Designing a minibinder against a thioredoxin domain-containing protein

A tryptophan in a loop is the most distinctive residue at this site on the target, a thioredoxin domain-containing protein from Alphaproteobacteria. Its broad aromatic ring offers a nonpolar surface, with acidic and basic side chains nearby. The binder is a helical miniprotein of 72 residues.

Target sequence: MKRRDFLALTAAGIAVPSLSAAMPLAYKPGLVQEHLDAGETVFLDFKASWCSTCAAQDRVLQKLKAANPAYERVITFVDVDWDTYRKAQFTARLRIPRRSTLVVLKGDDEIGRLVAETREDRIRDLLDAALAAASA

Starting binder sequence: QPSEEDLEEDMDMFRELVMAMQMGNLAQGIAMLKEFRRRGLDEVLEAMIRANLSPEEAREMREFIAELRRLA

Folding the sequences together gives this model.
């Protein structure tokens, strides 16, 4: 049975513009630890819908993911809603100072982070660090 | 009592709303008004308009907010 046959059944009645694109997971308590325990490298995006810096970061991330599909194949992307989780224990334990913070985790380690950074080369460096960690 | 961190966050949200007005970004403006409402900050928003904008800018902001409410 061909792998593509299973995906056709899920497209009916759902307005998902690109089924081939990996959508980030929506953070909920316990989600990140579950994926870390499974040995995955997790890329966290702390963002709010009203945050212009967050929107700029997301445009850069979309561009970089389109240019290198390996990122989405081997990195688990998780969006953390700032308005819901800014005061949560998870956010406090990671010492997230504000929305527009990008963080990469693997195992018990933090691989890197960027705070309010929108420059493409800096975000690429973080993605490349995550890719290297995921491939190790 | 709101913490200093909460007051800084409120001011950051206000600055984003001013930017949305200046750029004509209706979607961002709608999202921001919804979040101000969800946090119970409608009166705080009015106080920020009075405290931080000139009378002309305040008129423009109130017109912008009125338009956003009609669209939402």
């Amino acid at each position: 049975m061909k792998r593509r046959d299973f995906l056709a059944l899920t497209a009916a009645g759902i307005a998902v513009p690109s089924l081939s694109a990996a959508m980030p997971l929506a953070y909920k308590p316990g989600l990140v630890q579950e994926h870390l325990d499974a040995g995955e490298t997790v890329f966290l995006d702390f963002k709010a819908s009203w945050c212009s810096t967050c929107a700029a970061q997301d445009r850069v991330l979309q561009k970089l993911k389109a240019a290198n599909p390996a990122y989405e194949r081997v990195i688990t992307f998780v969006d953390v809603d700032w308005d819901t989780y800014r005061k949560a224990q998870f956010t406090a334990r990671l010492r997230i100072p504000r929305r527009s913070t990008l963080v990469v985790l693997k195992g018990d380690d933090e691989i890197g982070r960027l705070v309010a950074e929108t420059r493409e080369d800096r975000i690429r460096d973080l993605l490349d660090a995550a890719l290297a960690a995921a491939s190790a | 009592q709101p913490s200093e961190e909460d007051l800084e966050e409120d001011m950051d949200m206000f600055r984003e709303l001013v930017m949305a007005m200046q750029m004509g970004n209706l979607a961002q403006g709608i999202a921001m008004l919804k979040e101000f409402r969800r946090r119970g900050l409608d009166e705080v928003l009015e106080a920020m308009i009075r405290a931080n904008l000139s009378p002309e800018e305040a008129r423009e902001m109130r017109e912008f907010i009125a338009e956003l409410r009609r669209l939402a």

Every structure here is computed, and every effect comes from comparing predicted interfaces rather than from measurement.

The tryptophan is the target's W50, flanked by S49, C51, S52 and T53. The target also contributes W82 and D83 from a helix, and R86, K87 and R99 from loops. The binder meets this surface with its first and second helices. Each variant is compared with the baseline, meaning the best design so far, and every change is made in the binder.

What happens with R39Y, which puts a tyrosine in place of an arginine in the second helix?

Prediction: The change is expected to weaken binding, so the baseline stays. R39 forms a salt bridge with the target's D83 and rests against the target's R86, despite their shared positive charge. With tyrosine, the binder cannot be placed reliably on the target. A neutral ring cannot replace the salt bridge, which is a plausible reason for the loss.

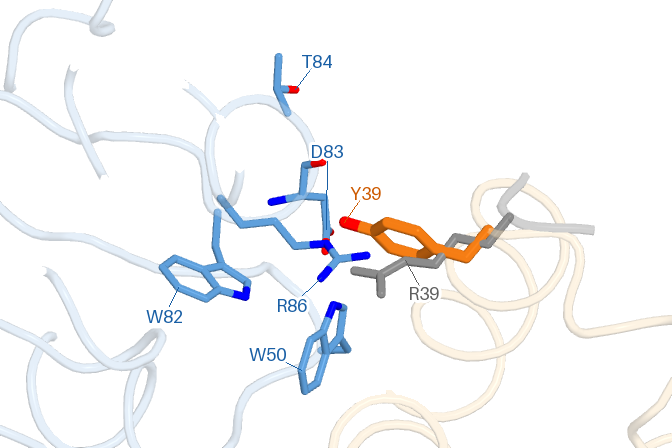
R39Y laid onto the baseline pose near target W82, D83 and R86, with the old side chain in gray, the new one in orange and target residues in blue. In every panel, a dashed line is a polar contact in that particular model; the discussion ignores those that don't recur across predictions.

How does E35K, a charge reversal one turn earlier in that helix, fare?

Prediction: The calculation disfavors it, and it is dropped. E35 lies against the target's W50 and D83, bringing negative charges close together. Lysine might seem a natural partner for that aspartate, yet the variant has no dependable bound arrangement. Nearby like charges are not enough to show that a residue needs replacing.

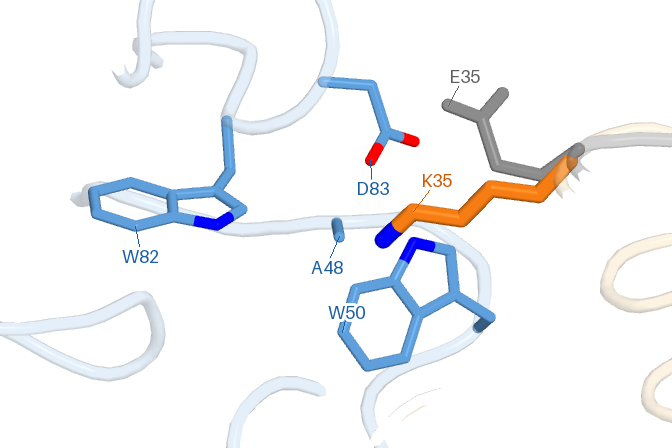
E35K overlaid on the baseline pose, with target A48, W50, W82 and D83.

What does D6Y do near the start of the first helix?

Prediction: It is predicted to be harmful, and aspartate stays. D6 makes salt bridges with the target's R86 and K87, whereas the tyrosine variant's position on the target is uncertain. This basic loop probably needs a negative charge opposite it.

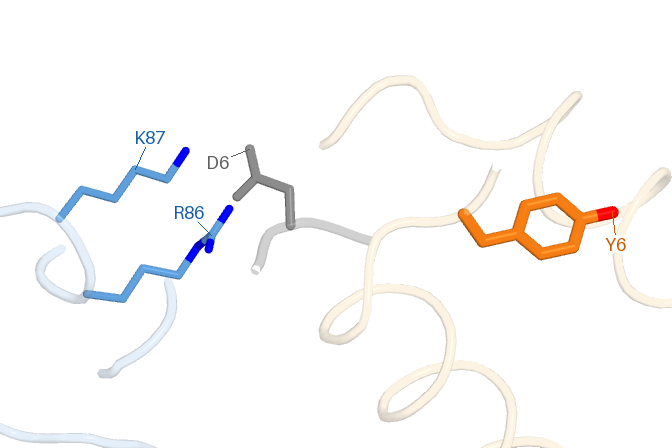
D6Y superimposed on the baseline pose, beside target R86 and K87.

What if M32V shortens a nonpolar side chain in the second helix?

Prediction: This is predicted to strengthen binding greatly, and the variant becomes the baseline. Methionine and valine both touch the target's W50, so the contact alone does not explain the gain. One possibility is that compact, branched valine fits beside the ring with less crowding than long, flexible methionine.

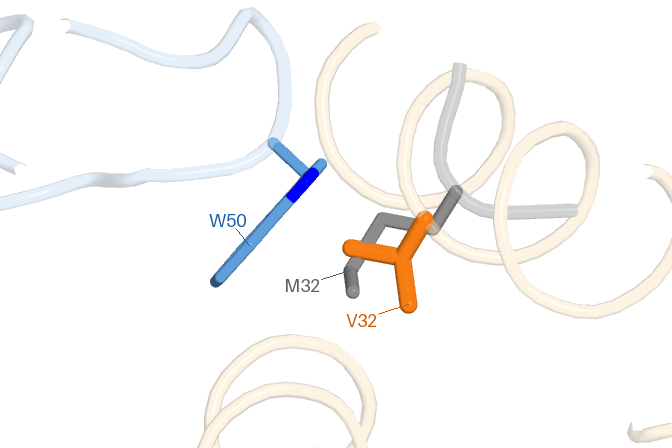
M32V next to target W50.

With V32 in place, does K34R, an exchange of basic residues in the second helix, matter?

Prediction: Modelled binding is about the same, and the change is not adopted. Neither lysine nor arginine keeps a lasting contact with the target, and the charge is conserved.

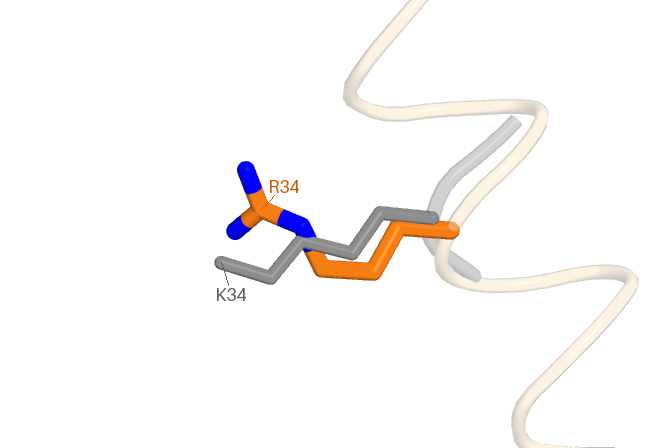
K34R, with no target residue near enough to draw.

What follows from E9M, which replaces a first-helix glutamate with a nonpolar side chain of similar length?

Prediction: It is strongly disfavored by the calculation and is set aside. In this baseline, E9 touches the target's W50 and R86, hydrogen-bonds to its W82, and forms salt bridges with its R86 and R99, while lying near its acidic D83. The methionine variant finds no convincing placement. Similar length apparently cannot stand in for the carboxylate.

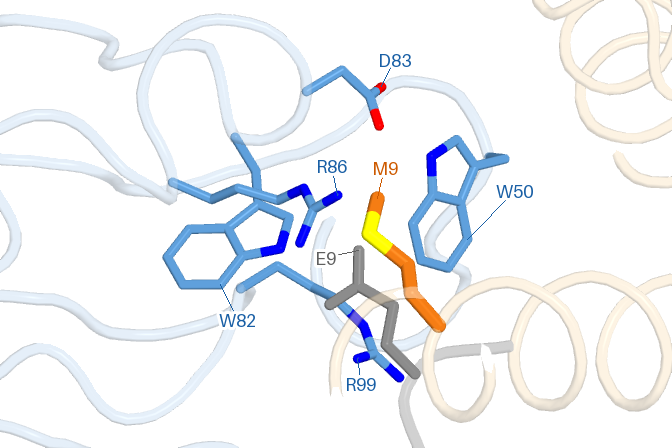
E9M among target W50, W82, D83, R86 and R99.

How about D12E, which keeps a negative charge in the first helix but extends it by one carbon?

Prediction: Binding is predicted to weaken, so D12 remains. The aspartate sits against the target's R99 and forms a salt bridge with it, while glutamate only grazes that arginine. The extra length seems to carry the charge out of position.

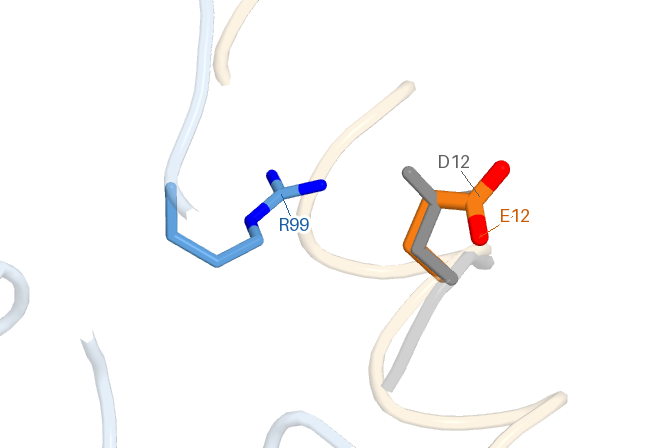
D12E beside target R99.

What is the effect of F36M, which trades an aromatic ring in the second helix for a flexible chain?

Prediction: The change is predicted to be helpful, and it joins M32V in the baseline. Neither side chain touches the target consistently, so direct contacts offer no explanation. Methionine may alter how the binder's own helices fit together, though that is conjecture.

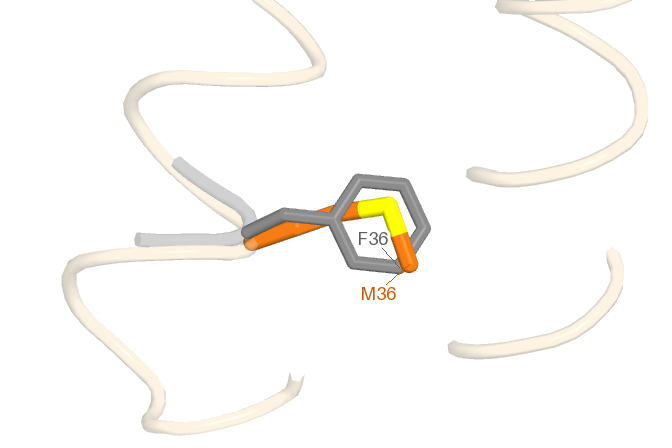
F36M, with no target residue within drawing range.

What does K34R do now that the baseline carries both V32 and M36?

Prediction: It is predicted to be harmless but brings no gain, and lysine is retained. As before, neither residue engages the target in a sustained way.

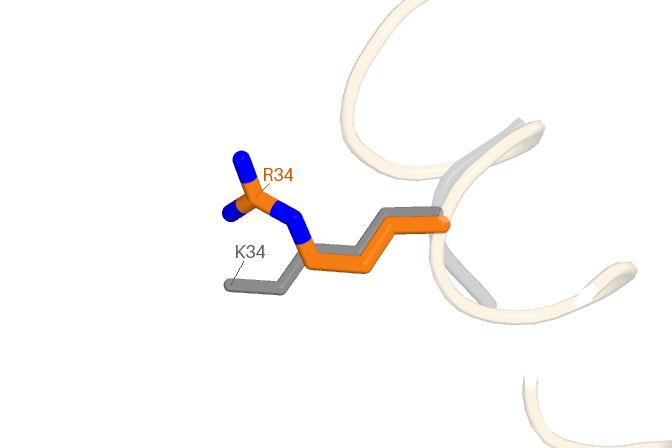
K34R in the binder, with no target residue close enough to show.

How does the design respond to E9S, which places a small polar residue in the first helix?

Prediction: A large loss of binding is expected, and the baseline stands. In the current design, E9 lies against the target's W50 and W82, hydrogen-bonds to W82 and forms a salt bridge with the target's R99. With serine, no trustworthy pose emerges. Its hydroxyl is uncharged and probably too close to the backbone to span those partners.

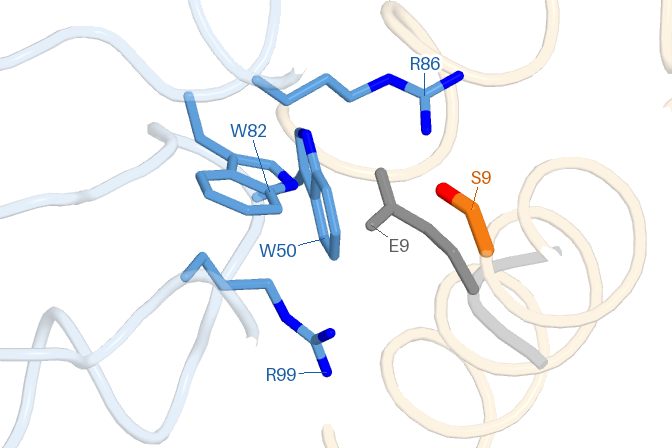
E9S with target W50, W82, R86 and R99.

And what of E9N, which offers an amide at the same position?

Prediction: The calculation heavily disfavors it, so it is not kept. Asparagine preserves the hydrogen bond to the target's W82 and touches its R86, but gives up the packing against the tryptophans and the salt bridge to its R99. Elsewhere, the binder's D12 gains contact with target W50, while the binder's R38 loses its hydrogen bond to the backbone of target D83 and the binder's R39 leaves target R86. The bond to W82 is evidently not sufficient by itself.

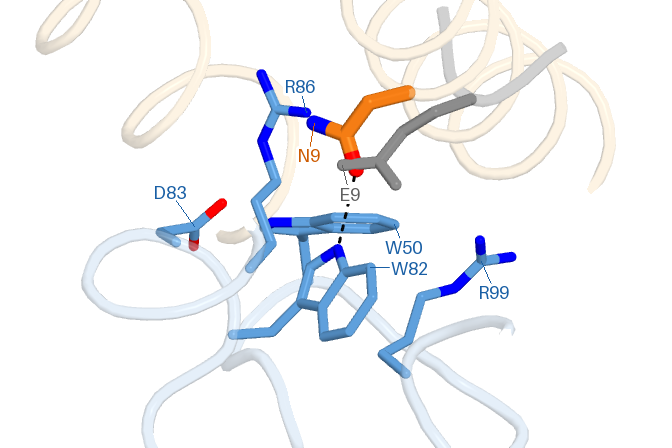
E9N surrounded by target W50, W82, D83, R86 and R99.

What happens when E9L brings a branched hydrocarbon next to the target's tryptophans?

Prediction: This is predicted to be very harmful, and E9 stays. Leucine touches the target's W50 and R86 but can neither hydrogen-bond to its W82 nor pair with its R99. The binder's A31 also loses contact with target S49 and W50, and the binder's R38 loses its backbone hydrogen bond to target D83. Nonpolar packing does not appear to repay the missing polar interactions.

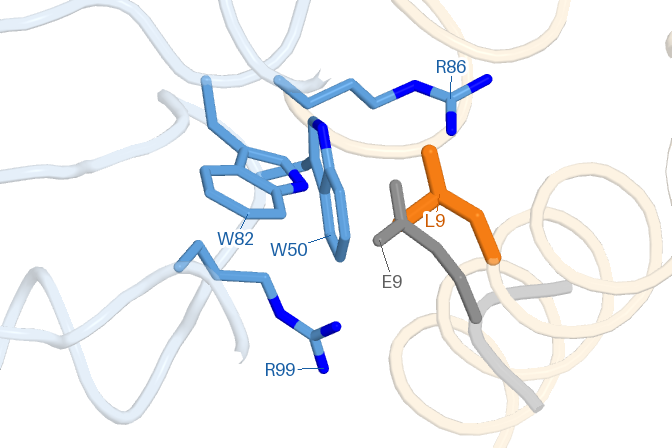
E9L near target W50, W82, R86 and R99.

How does E9H fare, with a ring that can both pack and hydrogen-bond?

Prediction: It is predicted to weaken binding sharply and is discarded. Histidine meets the target's W50 and R86 and hydrogen-bonds to its D83, in place of glutamate's links to target W82 and R99. The binder's D12 gains contact with W50, but its R38 and R39 lose their bonds to D83, and R39 no longer rests on R86. Every replacement tried for E9 removes the negative charge, which suggests that the carboxylate is what this spot needs.

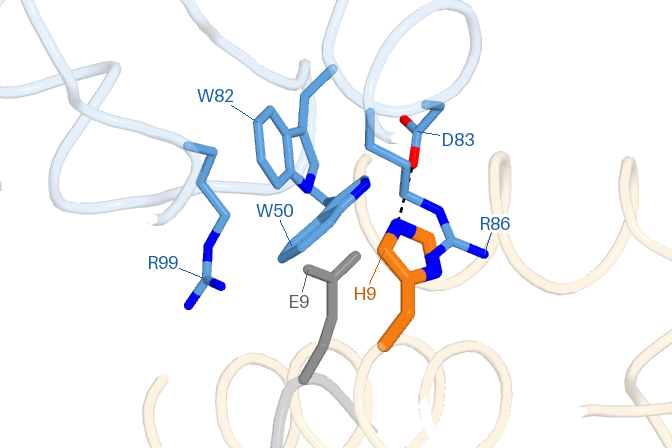
E9H amid target W50, W82, D83, R86 and R99.

Does M23E, which adds a negative charge late in the first helix, make a difference?

Prediction: Computed binding is essentially unchanged, and the baseline keeps methionine. Neither residue has a regular partner on the target, so the new charge presumably has nothing there to attract or repel.

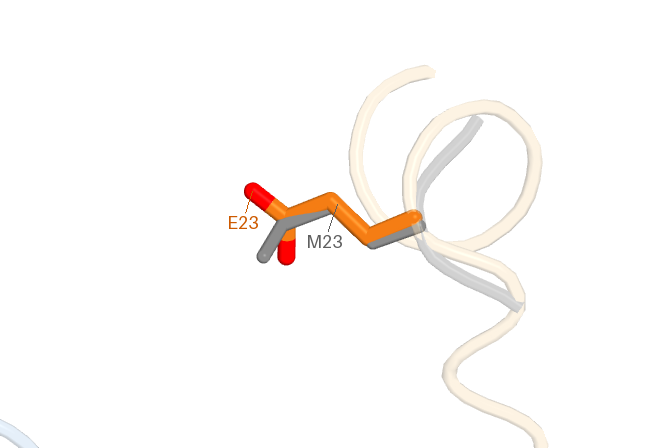
M23E, with no target residue near enough to appear.

What comes of E35D, which keeps the acid in the second helix but shortens it?

Prediction: The variant is strongly disfavored by the calculation and is not carried forward. Glutamate reaches the target's W50 and D83, whereas aspartate leaves the binder's placement in doubt. Since the charge is the same, the likely cost is lost reach and packing, perhaps together with aspartate's poorer fit in helices.

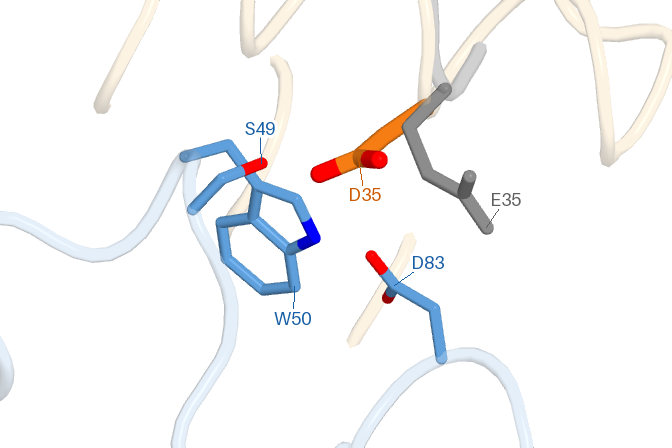
E35D laid onto the baseline pose, with target S49, W50 and D83.

What if A31W puts a large aromatic side chain in the second helix, facing the target's tryptophan loop?

Prediction: Much weaker binding is predicted, so alanine remains. The methyl group of A31 fits against the target's S49 and W50. The tryptophan variant yields no reliable complex, most likely because the helix passes too close to the loop to admit such bulk.

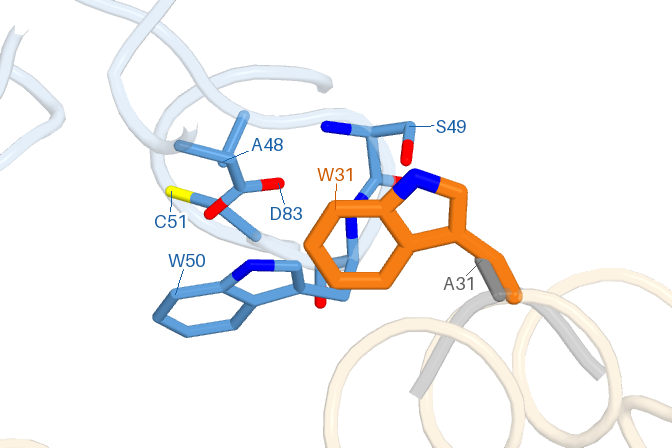
A31W overlaid on the baseline pose, near target S49, W50 and C51.

How does E35Q do, keeping glutamate's length while removing its charge?

Prediction: It is predicted to be highly harmful, and the baseline is unchanged. Locally the exchange looks attractive, since glutamine still touches the target's W50 and D83 and adds a hydrogen bond to D83. However, the binder's R38 loses its bond to the backbone of D83, and the binder's R39 loses both its salt bridge to D83 and its contact with target R86. E35 may help hold those arginines in place. Taken with the lysine and aspartate variants, this suggests that both length and charge matter.

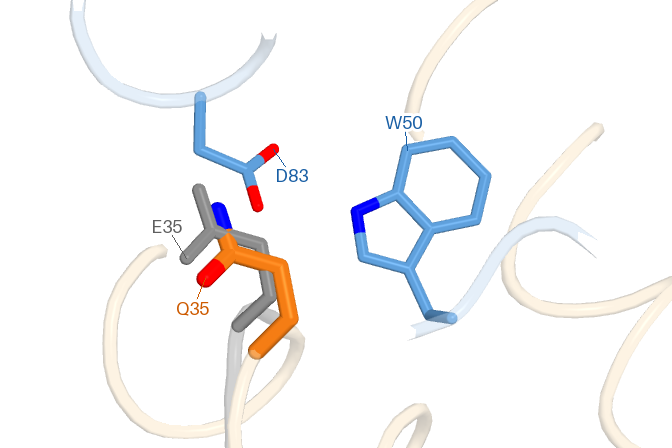
E35Q beside target W50 and D83.

The best design overall carries M32V and F36M, and it is predicted to bind far better than the starting design, with a confidently modelled interface.

Final binder sequence: QPSEEDLEEDMDMFRELVMAMQMGNLAQGIAVLKEMRRRGLDEVLEAMIRANLSPEEAREMREFIAELRRLA

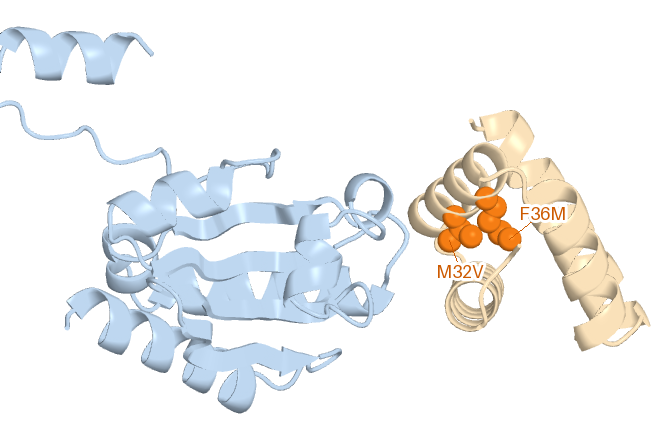
The whole final complex, with the target in pale blue, the binder in pale orange and the side chains changed by M32V and F36M as orange spheres.

The predictions favor a binder that fits closely around the target's W50. The binder's M13, A31 and V32 supply nonpolar contact, with alanine much preferred to tryptophan at position 31 and valine to methionine at 32. The binder's E16 also lies along this loop and hydrogen-bonds to target S52, although neither it nor M13 is varied here. Away from direct contact, methionine is favored over phenylalanine at binder position 36, while the changes tried at 23 and 34 are neutral.

Around that center, the predictions favor precisely placed charges. On the first helix, D6 faces target R86 and K87, E9 links target W82 and R99, and the short D12 also pairs with R99. On the second, E35 lies against target W50 and D83, while R38 and R39 hold the backbone and side chain of D83. The changes to avoid are adding bulk at binder position 31, removing the charge at 6, 9, 35 or 39, and altering the length of the acid at 12 or 35, even where a replacement seems to relieve a repulsion or offer a new hydrogen bond.